Antibody Fv variants against a DNA primase/nucleoside triphosphatase C-terminal domain-containing protein

Target sequence: MSASHFQQFLTEATASDPSGDSPLGPDCLYGLYVSWAELHGLTPKPDQAFRAGMLRCGVDIRNSRLRMKGPAAADYILSSYPAVA

Starting Fv: VH: EVQLVQSGAEVKKPGASVKVSCKASGYIFRNGIFHWVRQAPGQGLEWIGGIVPGLDLLKYRQKFQGRVTMTADTSTSTVYMELSSLRSEDTAVYYCARPGGDAFSPSPGGYLAVWGQGTLVTVSS VL: DVQVTQSPSSLSASVGDRVTITCRSSQSLRRNNGRNHLSWYLHKPGKAPQLLIYEISNRASGVPDRFSGSGSGTDFTLTISSLQPEDFATYYCMQTYRATVTFGQGTKVEIK

In silico complex, binder last:
């Protein structure tokens, strides 16, 4: 159940960034997820559940090599900034 | 120090378009986040939209959708706001503004720390 | 869109007075990431707006100690503890809860 939810988030709101030009740290990745969930009319999972879900999706949140994209990125960047580590 | 320097005042007729520029300095432009805000005479501040050049992201307030276009030129470190089909109620001072951080560095809370000097746009018959 | 409403619309005060301005949002401005999306600005005619307070209560760099912010949920307050001549201006709260930014209608602080 949660794997489909988090995989949809990753597909819609992130893209591969092998160069590391636009790194997503753990707090930024969670903030982006919160924006994505809210845009879909969903209650975002808590940070602990999100971190576990990222691990299950094969994402190392401390070295994700992801960049943000799409409507969730616009919502996250233009309206809110997360706490970052 | 980050600075935002805007183009000069403009006088336009109804139905025309205006394009206001905002040049950023003291800042890595591609990481920038830029907002546009206006104030009509006797009115409060009104947000128009925002742009993130490095991520090709933009958002317009629905009221302006269809009449506003925001663009960026990385080579000159300049963002633009173009407003078309001008009406007398579009007479205002137009500001560009940005948060204290950027798209890739920590910045708490979605506030506008740095403002351009403003550009007066007058729409008159 | 989330709306913010300020009170009062204007007030008259003397140098040295304590001034309180309130801002009320149509919903909580705390997002699920724990951040509070309310800030306060000062605006004088002929000048650009100036950030005073971010995330409810944090003073921006260079803002005097007489300015403070407080609040929670939907109710927020800007306080000027001892009004100075340079503080006569219009004050705005601003919310950034979602991608659509809105300002309060403003509170004009005038000399009595």
């Amino acid at each position: 159940m949660s794997a489909s939810h988090f995989q949809q988030f990753l597909t819609e709101a992130t893209a591969s960034d092998p160069s590391g030009d636009s790194p997503l740290g753990p707090d930024c990745l969670y903030g982006l997820y919160v924006s994505w969930a809210e845009l879909h009319g969903l209650t975002p999972k808590p940070d602990q559940a999100f971190r576990a879900g990222m691990l299950r999706c094969g994402v190392d949140i401390r070295n994700s090599r992801l960049r943000m994209k799409g409507p969730a990125a616009a919502d996250y960047i233009l309206s809110s900034y997360p706490a970052v580590a | 120090e980050v600075q935002l320097v805007q183009s000069g005042a403009e006088v336009k007729k109804p139905g025309a378009s205006v394009k206001v520029s905002c040049k950023a300095s003291g800042y890595i432009f591609r990481n920038g986040i830029f907002h546009w805000v206006r104030q009509a005479p006797g009115q409060g501040l009104e947000w128009i939209g925002g742009i993130v050049p490095g991520l090709d992201l933009l958002k317009y307030r629905q009221k302006f959708q269809g009449r506003v276009t925001m663009t960026a030129d990385t080579s000159t470190s300049t963002v633009y706001m173009e407003l078309s089909s001008l009406r007398s109620e579009d007479t205002a001072v137009y500001y560009c503004a940005r948060p204290g951080g950027d798209a890739f560095s920590p910045s708490p809370g979605g506030y506008l720390a740095v403002w351009g000097q403003g550009t007066l746009v007058t729409v008159s018959s | 869109d989330v709306q913010v409403t300020q009170s009062p619309s204007s007030l008259s005060a003397s140098v040295g007075d304590r001034v309180t301005i309130t801002c009320r949002s149509s919903q909580s401005l705390r997002r699920n990431n724990g951040r509070n999306h309310l800030s306060w600005y000062l605006h004088k005619p002929g000048k650009a707006p100036q950030l005073l307070i971010y995330e409810i209560s944090n003073r921006a760099s260079g803002v005097p100690d007489r300015f403070s912010g407080s609040g929670s949920g939907t109710d927020f307050t800007l306080t000027i503890s001892s009004l100075q001549p340079e503080d006569f201006a219009t004050y705005y709260c601003m919310q950034t809860y979602r991608a659509t930014v809105t300002f309060g209608q403003g509170t004009k602080v005038e000399i009595k």

The site centred on a target helix bearing Asp75, Ile77, Leu78 and Ser79, flanked by Met68 on a strand, Tyr81 in a loop and Glu38 on another helix. The starting heavy chain made mainly hydrophobic contacts, while the light chain supplied hydrogen bonds and salt bridges. Numbering is sequential along each chain. All structures and binding outcomes came from computational modelling and were not measured.

(1) Heavy-chain I33L and L55D with light-chain Y97F were predicted to reduce binding relative to the starting Fv, which was retained. Heavy-chain Ile33 had contacted target Ile77 and Tyr81, and heavy-chain Leu55 target Met68. The mutant could not be placed reliably, but aspartate would be a poor partner for methionine.

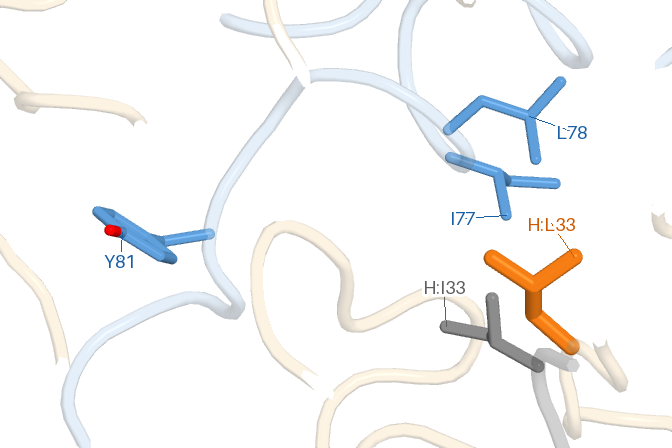
Heavy-chain I33L (old side chain gray, new orange) with target Ile77, Leu78 and Tyr81 (blue). Dashes in these pictures mark polar contacts in a single prediction; only those that persist from model to model count as bonds in the text.

(2) Heavy-chain G50M with light-chain N32H and H37Y made the modelled interaction stronger, and this mutant became the current lead. In a shifted pose, heavy-chain Met50 reached target Ala74, Ile77 and Leu78, where glycine had only grazed Leu78. Light-chain His32 added packing and a backbone hydrogen bond to target Glu38, while light-chain Tyr37 preserved the bond to the target Ser79 backbone. Their contributions could not be separated.

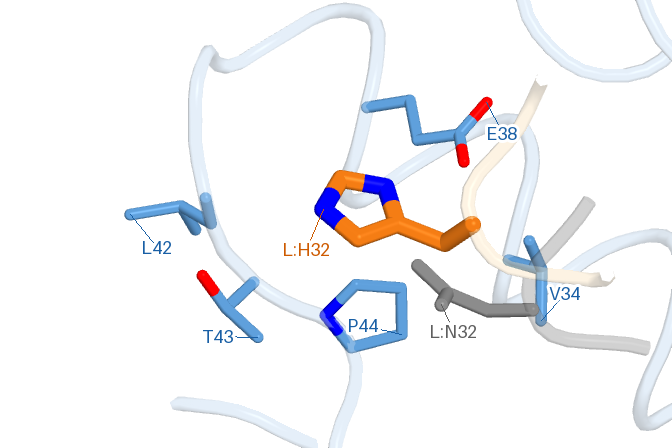
Light-chain N32H with target Val34, Glu38 and Pro44.

(3) Heavy-chain F104G with light-chain T96D and Y97A left the Fv a far weaker predicted binder. No dependable pose emerged. Of the replaced residues, only light-chain Thr96 had packed against the target, at Leu78, where burying a carboxylate could be costly.

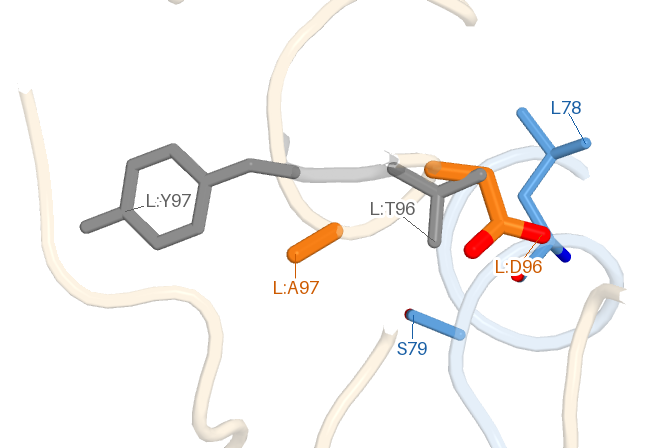
Light-chain T96D and Y97A, overlaid on the earlier pose, with target Leu78 and Ser79.

(4) In silico, heavy-chain V52L with light-chain Y97F and R98Y lowered affinity. Light-chain Arg98 had hydrogen-bonded to the backbone of target Glu38 and Leu39. Tyrosine may have sacrificed those bonds along with a positive charge suited to this acidic region, although the new pose was uncertain.

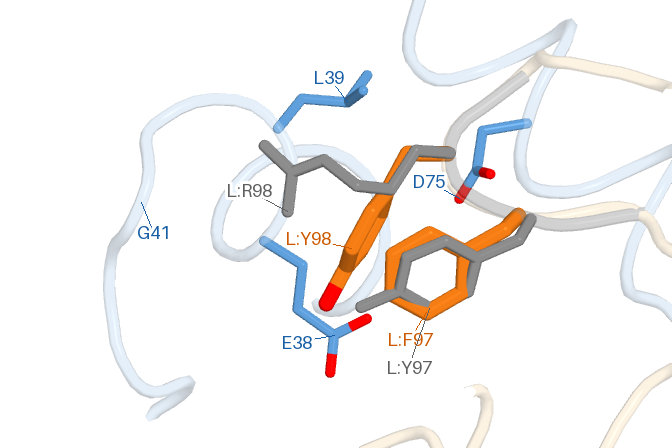
Light-chain R98Y and Y97F with target Glu38, Leu39 and Asp75.

(5) Following heavy-chain I33V and H35W, the target was expected to be bound about as well as by the current lead, which was kept. Valine maintained the contact with target Ile77, and tryptophan packed against target Leu78, which histidine had only brushed. This extra packing brought no clear benefit.

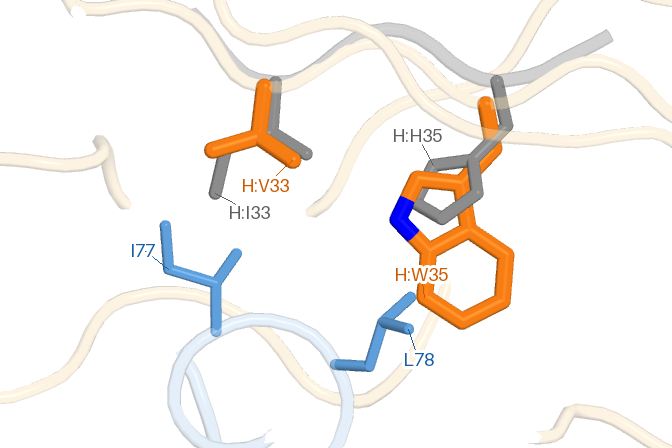
Heavy-chain I33V and H35W with target Ile77 and Leu78.

(6) Light-chain H32Y and Y54V seemed to enhance affinity in the model, and both were carried forward. Light-chain Tyr32 gave up histidine's side-chain hydrogen bond to target Glu38 but kept the backbone bond, and packed against target Thr43 as well as Glu38 and Pro44. The larger ring may have helped. Light-chain framework position 54 made no persistent target contact before or after, though an indirect effect remained possible.

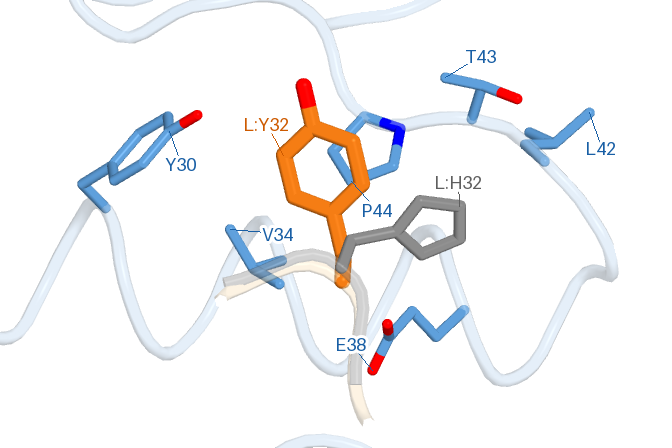
Light-chain H32Y with target Glu38, Thr43 and Pro44.

(7) Heavy-chain R30W with light-chain Y32R greatly reduced predicted binding. The tryptophan scarcely reached the target, whereas light-chain Arg32 formed a salt bridge with target Glu38. However, the pose shifted, and heavy-chain Met50 and Gly109 lost their contacts with target Ile77. The new charge pair apparently did not compensate.

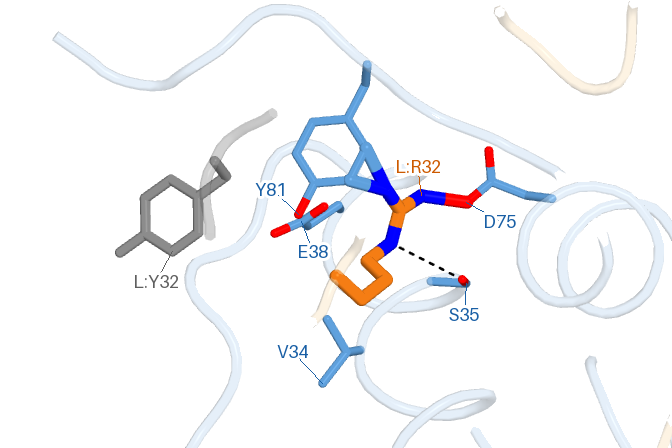
Light-chain Y32R, with the earlier Fv overlaid on the new pose, beside target Ser35, Glu38 and Tyr81.

(8) Relative to the current lead, heavy-chain M50D, S107Q and G109F made the computed interaction much weaker, with no reliable pose. Aspartate put a charge where methionine had met target Ala74, Ile77 and Leu78. Heavy-chain Gly109 had shared a backbone hydrogen bond with target Ile77, a close approach that phenylalanine might obstruct.

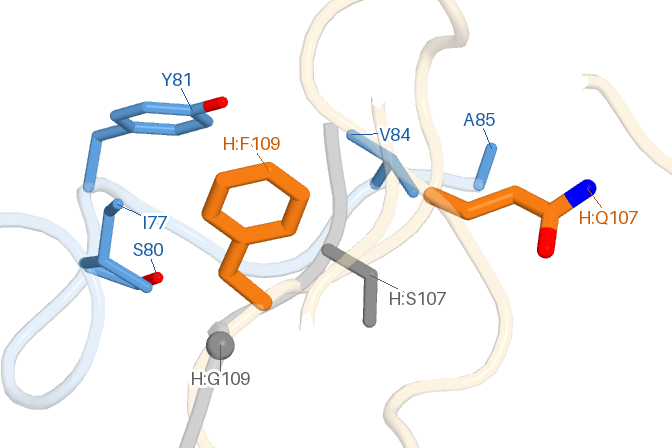
Heavy-chain G109F and S107Q, overlaid on the earlier pose, with target Ile77, Ser80 and Tyr81.

(9) Heavy-chain M50K, S107L and G110L left a much weaker binder in the model. Its placement was unresolved. Lysine, like aspartate, probably suited the hydrophobic patch poorly, and leucine may have crowded the spot where heavy-chain Gly110 had skimmed target Ile77 and Leu78.

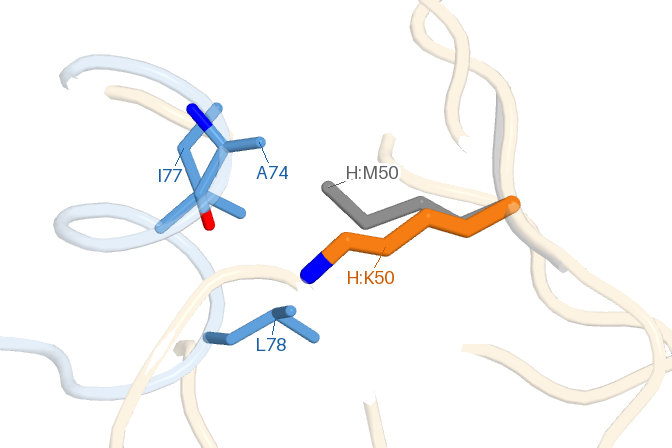
Heavy-chain M50K, overlaid on the earlier pose, with target Ala74, Ile77 and Leu78.

(10) In silico, heavy-chain L55K, L57I and P108S lowered affinity. Lysine exchanged packing against target Met68 for a salt bridge with target Asp21, isoleucine widened its hydrophobic contacts, and serine largely lost proline's contact with target Ser80. Light-chain Tyr32 also lost its hold on target Glu38. The losses presumably outweighed the gains.

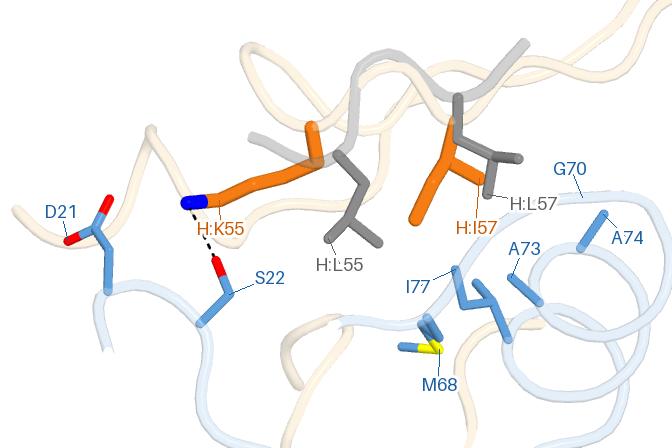
Heavy-chain L57I and L55K with target Asp21, Met68, Ala73 and Ile77.

(11) Following heavy-chain I33Y and L57I, the target was predicted to be bound far worse than by the current lead. The replaced residues had contacted target Ile77 and Ala73, respectively. Tyrosine may have been too large for a position that had tolerated valine, but no trustworthy pose was available to support this.

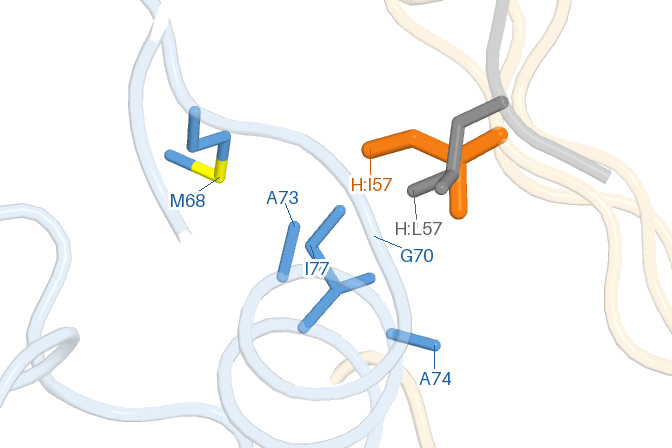
Heavy-chain L57I with target Met68, Ala73 and Ile77.

(12) Heavy-chain V52Y and P106V with light-chain Y32S seemed to diminish modelled affinity. Heavy-chain Tyr52 gained packing against target Ile77, but valine lost proline's contact with target Tyr81. Light-chain Ser32 hydrogen-bonded to target Glu38 without replacing the ring's packing, which may have mattered more.

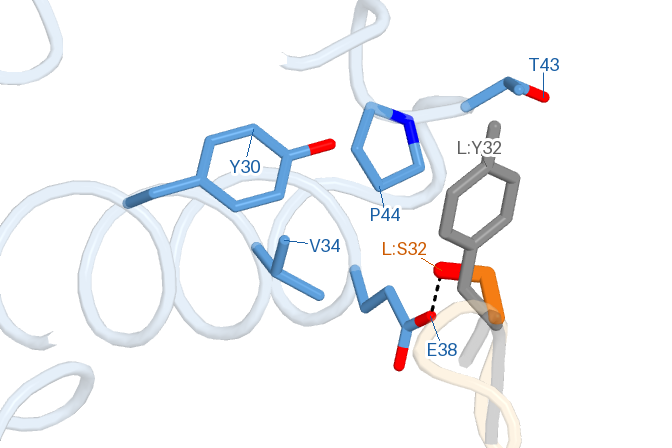
Light-chain Y32S with target Glu38, Thr43 and Pro44.

(13) Heavy-chain M50G and P106D with light-chain Y32S sharply reduced computed binding. Glycine gave up methionine's contacts, and serine again offered hydrogen bonding without packing. Heavy-chain Asp106 lay near target Asp27, suggesting that repulsion had replaced proline's contact with target Tyr81.

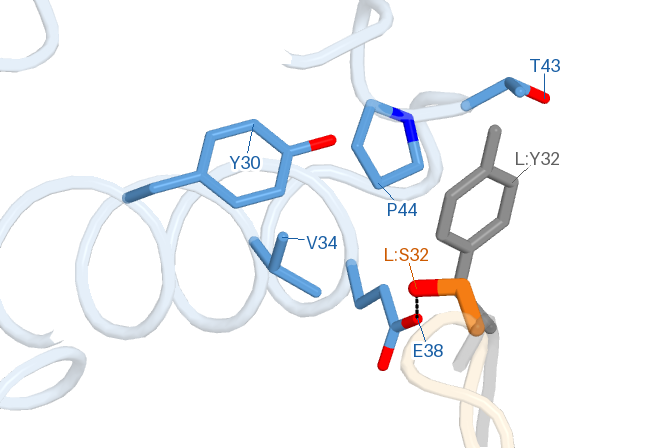
Light-chain Y32S with target Tyr30, Val34 and Glu38.

(14) Heavy-chain R30T and G110E made the predicted interaction weaker than that of the current lead. Neither new residue engaged the target consistently, and heavy-chain Met50 and Gly109 lost their contacts with target Ile77. Replacing glycine may have disturbed the heavy-chain CDR3 loop beside the helix.

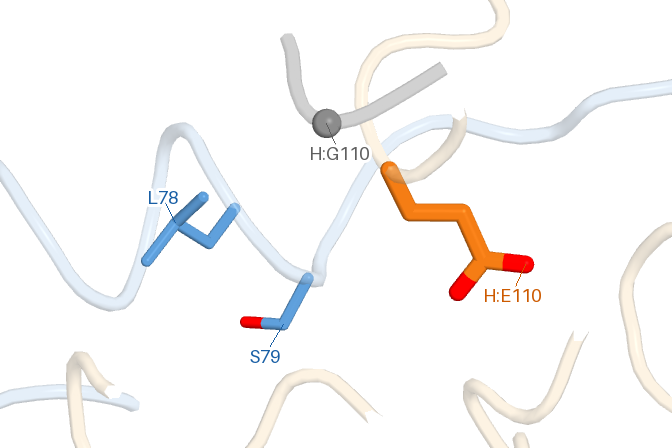
Heavy-chain G110E with target Leu78 and Ser79.

(15) Heavy-chain P108Y with light-chain A99I and T100Y left the Fv a far weaker predicted binder. Heavy-chain Pro108 had rested on target Ser80, and light-chain Ala99 against target Ala74 and Asp75, its backbone bonding to the latter. Three larger side chains may not have fitted, although the complex could not be modelled with confidence.

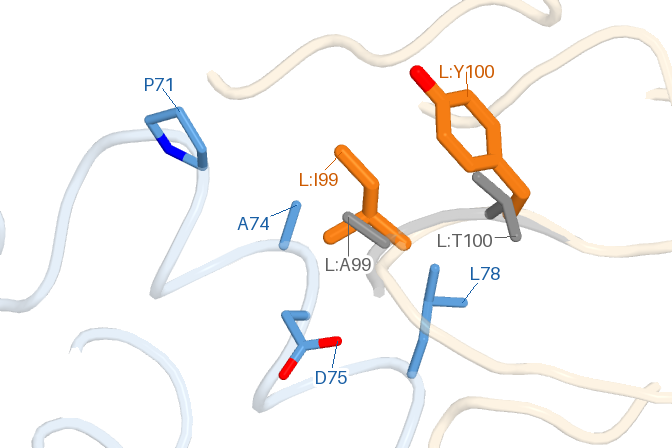
Light-chain A99I and T100Y with target Ala74, Asp75 and Leu78.

(16) In silico, heavy-chain M50G with light-chain R31K and Y37H raised affinity, and all three changes were kept. Glycine lost most of methionine's packing, lysine lost arginine's salt bridges to target Glu38 and Asp75, and histidine retained the bond to the target Ser79 backbone. These local contacts did not explain the gain. A shift in pose may have contributed, as heavy-chain His35, Val52 and Leu57 gained packing against target Leu78, Ile77 and Lys69, respectively.

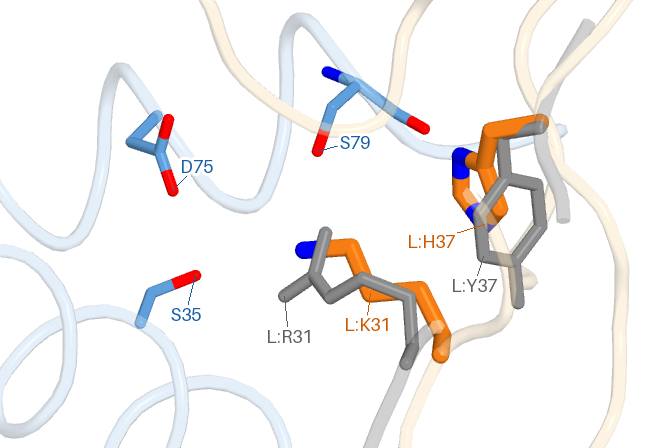
Light-chain R31K and Y37H, with the earlier Fv overlaid on the new pose, beside target Ser35, Asp75 and Ser79.

Mutant 16 was the best overall and was predicted to bind far better than the starting Fv, with moderate confidence in its interface. After two reversions, it differed from the start only by light-chain R31K, N32Y and Y54V.

Final Fv: VH: EVQLVQSGAEVKKPGASVKVSCKASGYIFRNGIFHWVRQAPGQGLEWIGGIVPGLDLLKYRQKFQGRVTMTADTSTSTVYMELSSLRSEDTAVYYCARPGGDAFSPSPGGYLAVWGQGTLVTVSS VL: DVQVTQSPSSLSASVGDRVTITCRSSQSLRKYNGRNHLSWYLHKPGKAPQLLIVEISNRASGVPDRFSGSGSGTDFTLTISSLQPEDFATYYCMQTYRATVTFGQGTKVEIK

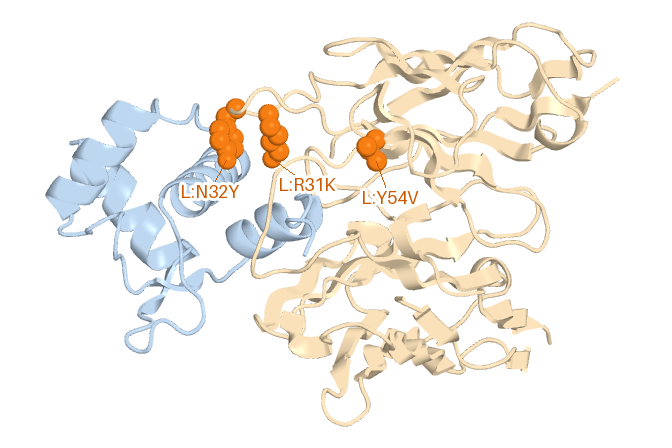
The final complex, with the target pale blue, the Fv pale orange and side chains differing from the start as orange spheres.

Because changes were always made in groups, preferences at single positions remained inferences. The predictions favored medium-sized, mostly aliphatic heavy-chain residues over the hydrophobic surface: Ile33, His35 and Val52 around target Ile77 and Leu78, with heavy-chain Leu55 and Leu57 covering target Met68 and Ala73. On the light chain, they favored an aromatic residue at position 32, which finally lay against target Tyr30, Gly31 and Val34, and a hydrogen-bonding residue at position 37 for the target Ser79 backbone. Light-chain Tyr97 and positively charged Arg98 met target Glu38, the arginine also pairing with target Asp75, while small light-chain Thr96 and Ala99 sat close to the helix.

The predictions disfavored mutants carrying charge at heavy-chain positions 50, 55, 106 or 110 or light-chain position 96, and those adding bulk at heavy-chain positions 33 or 108–110 or light-chain positions 99–100. Overall, they favored a close, uncrowded fit around target Ile77 and Leu78 over additional salt bridges at the edge of the site.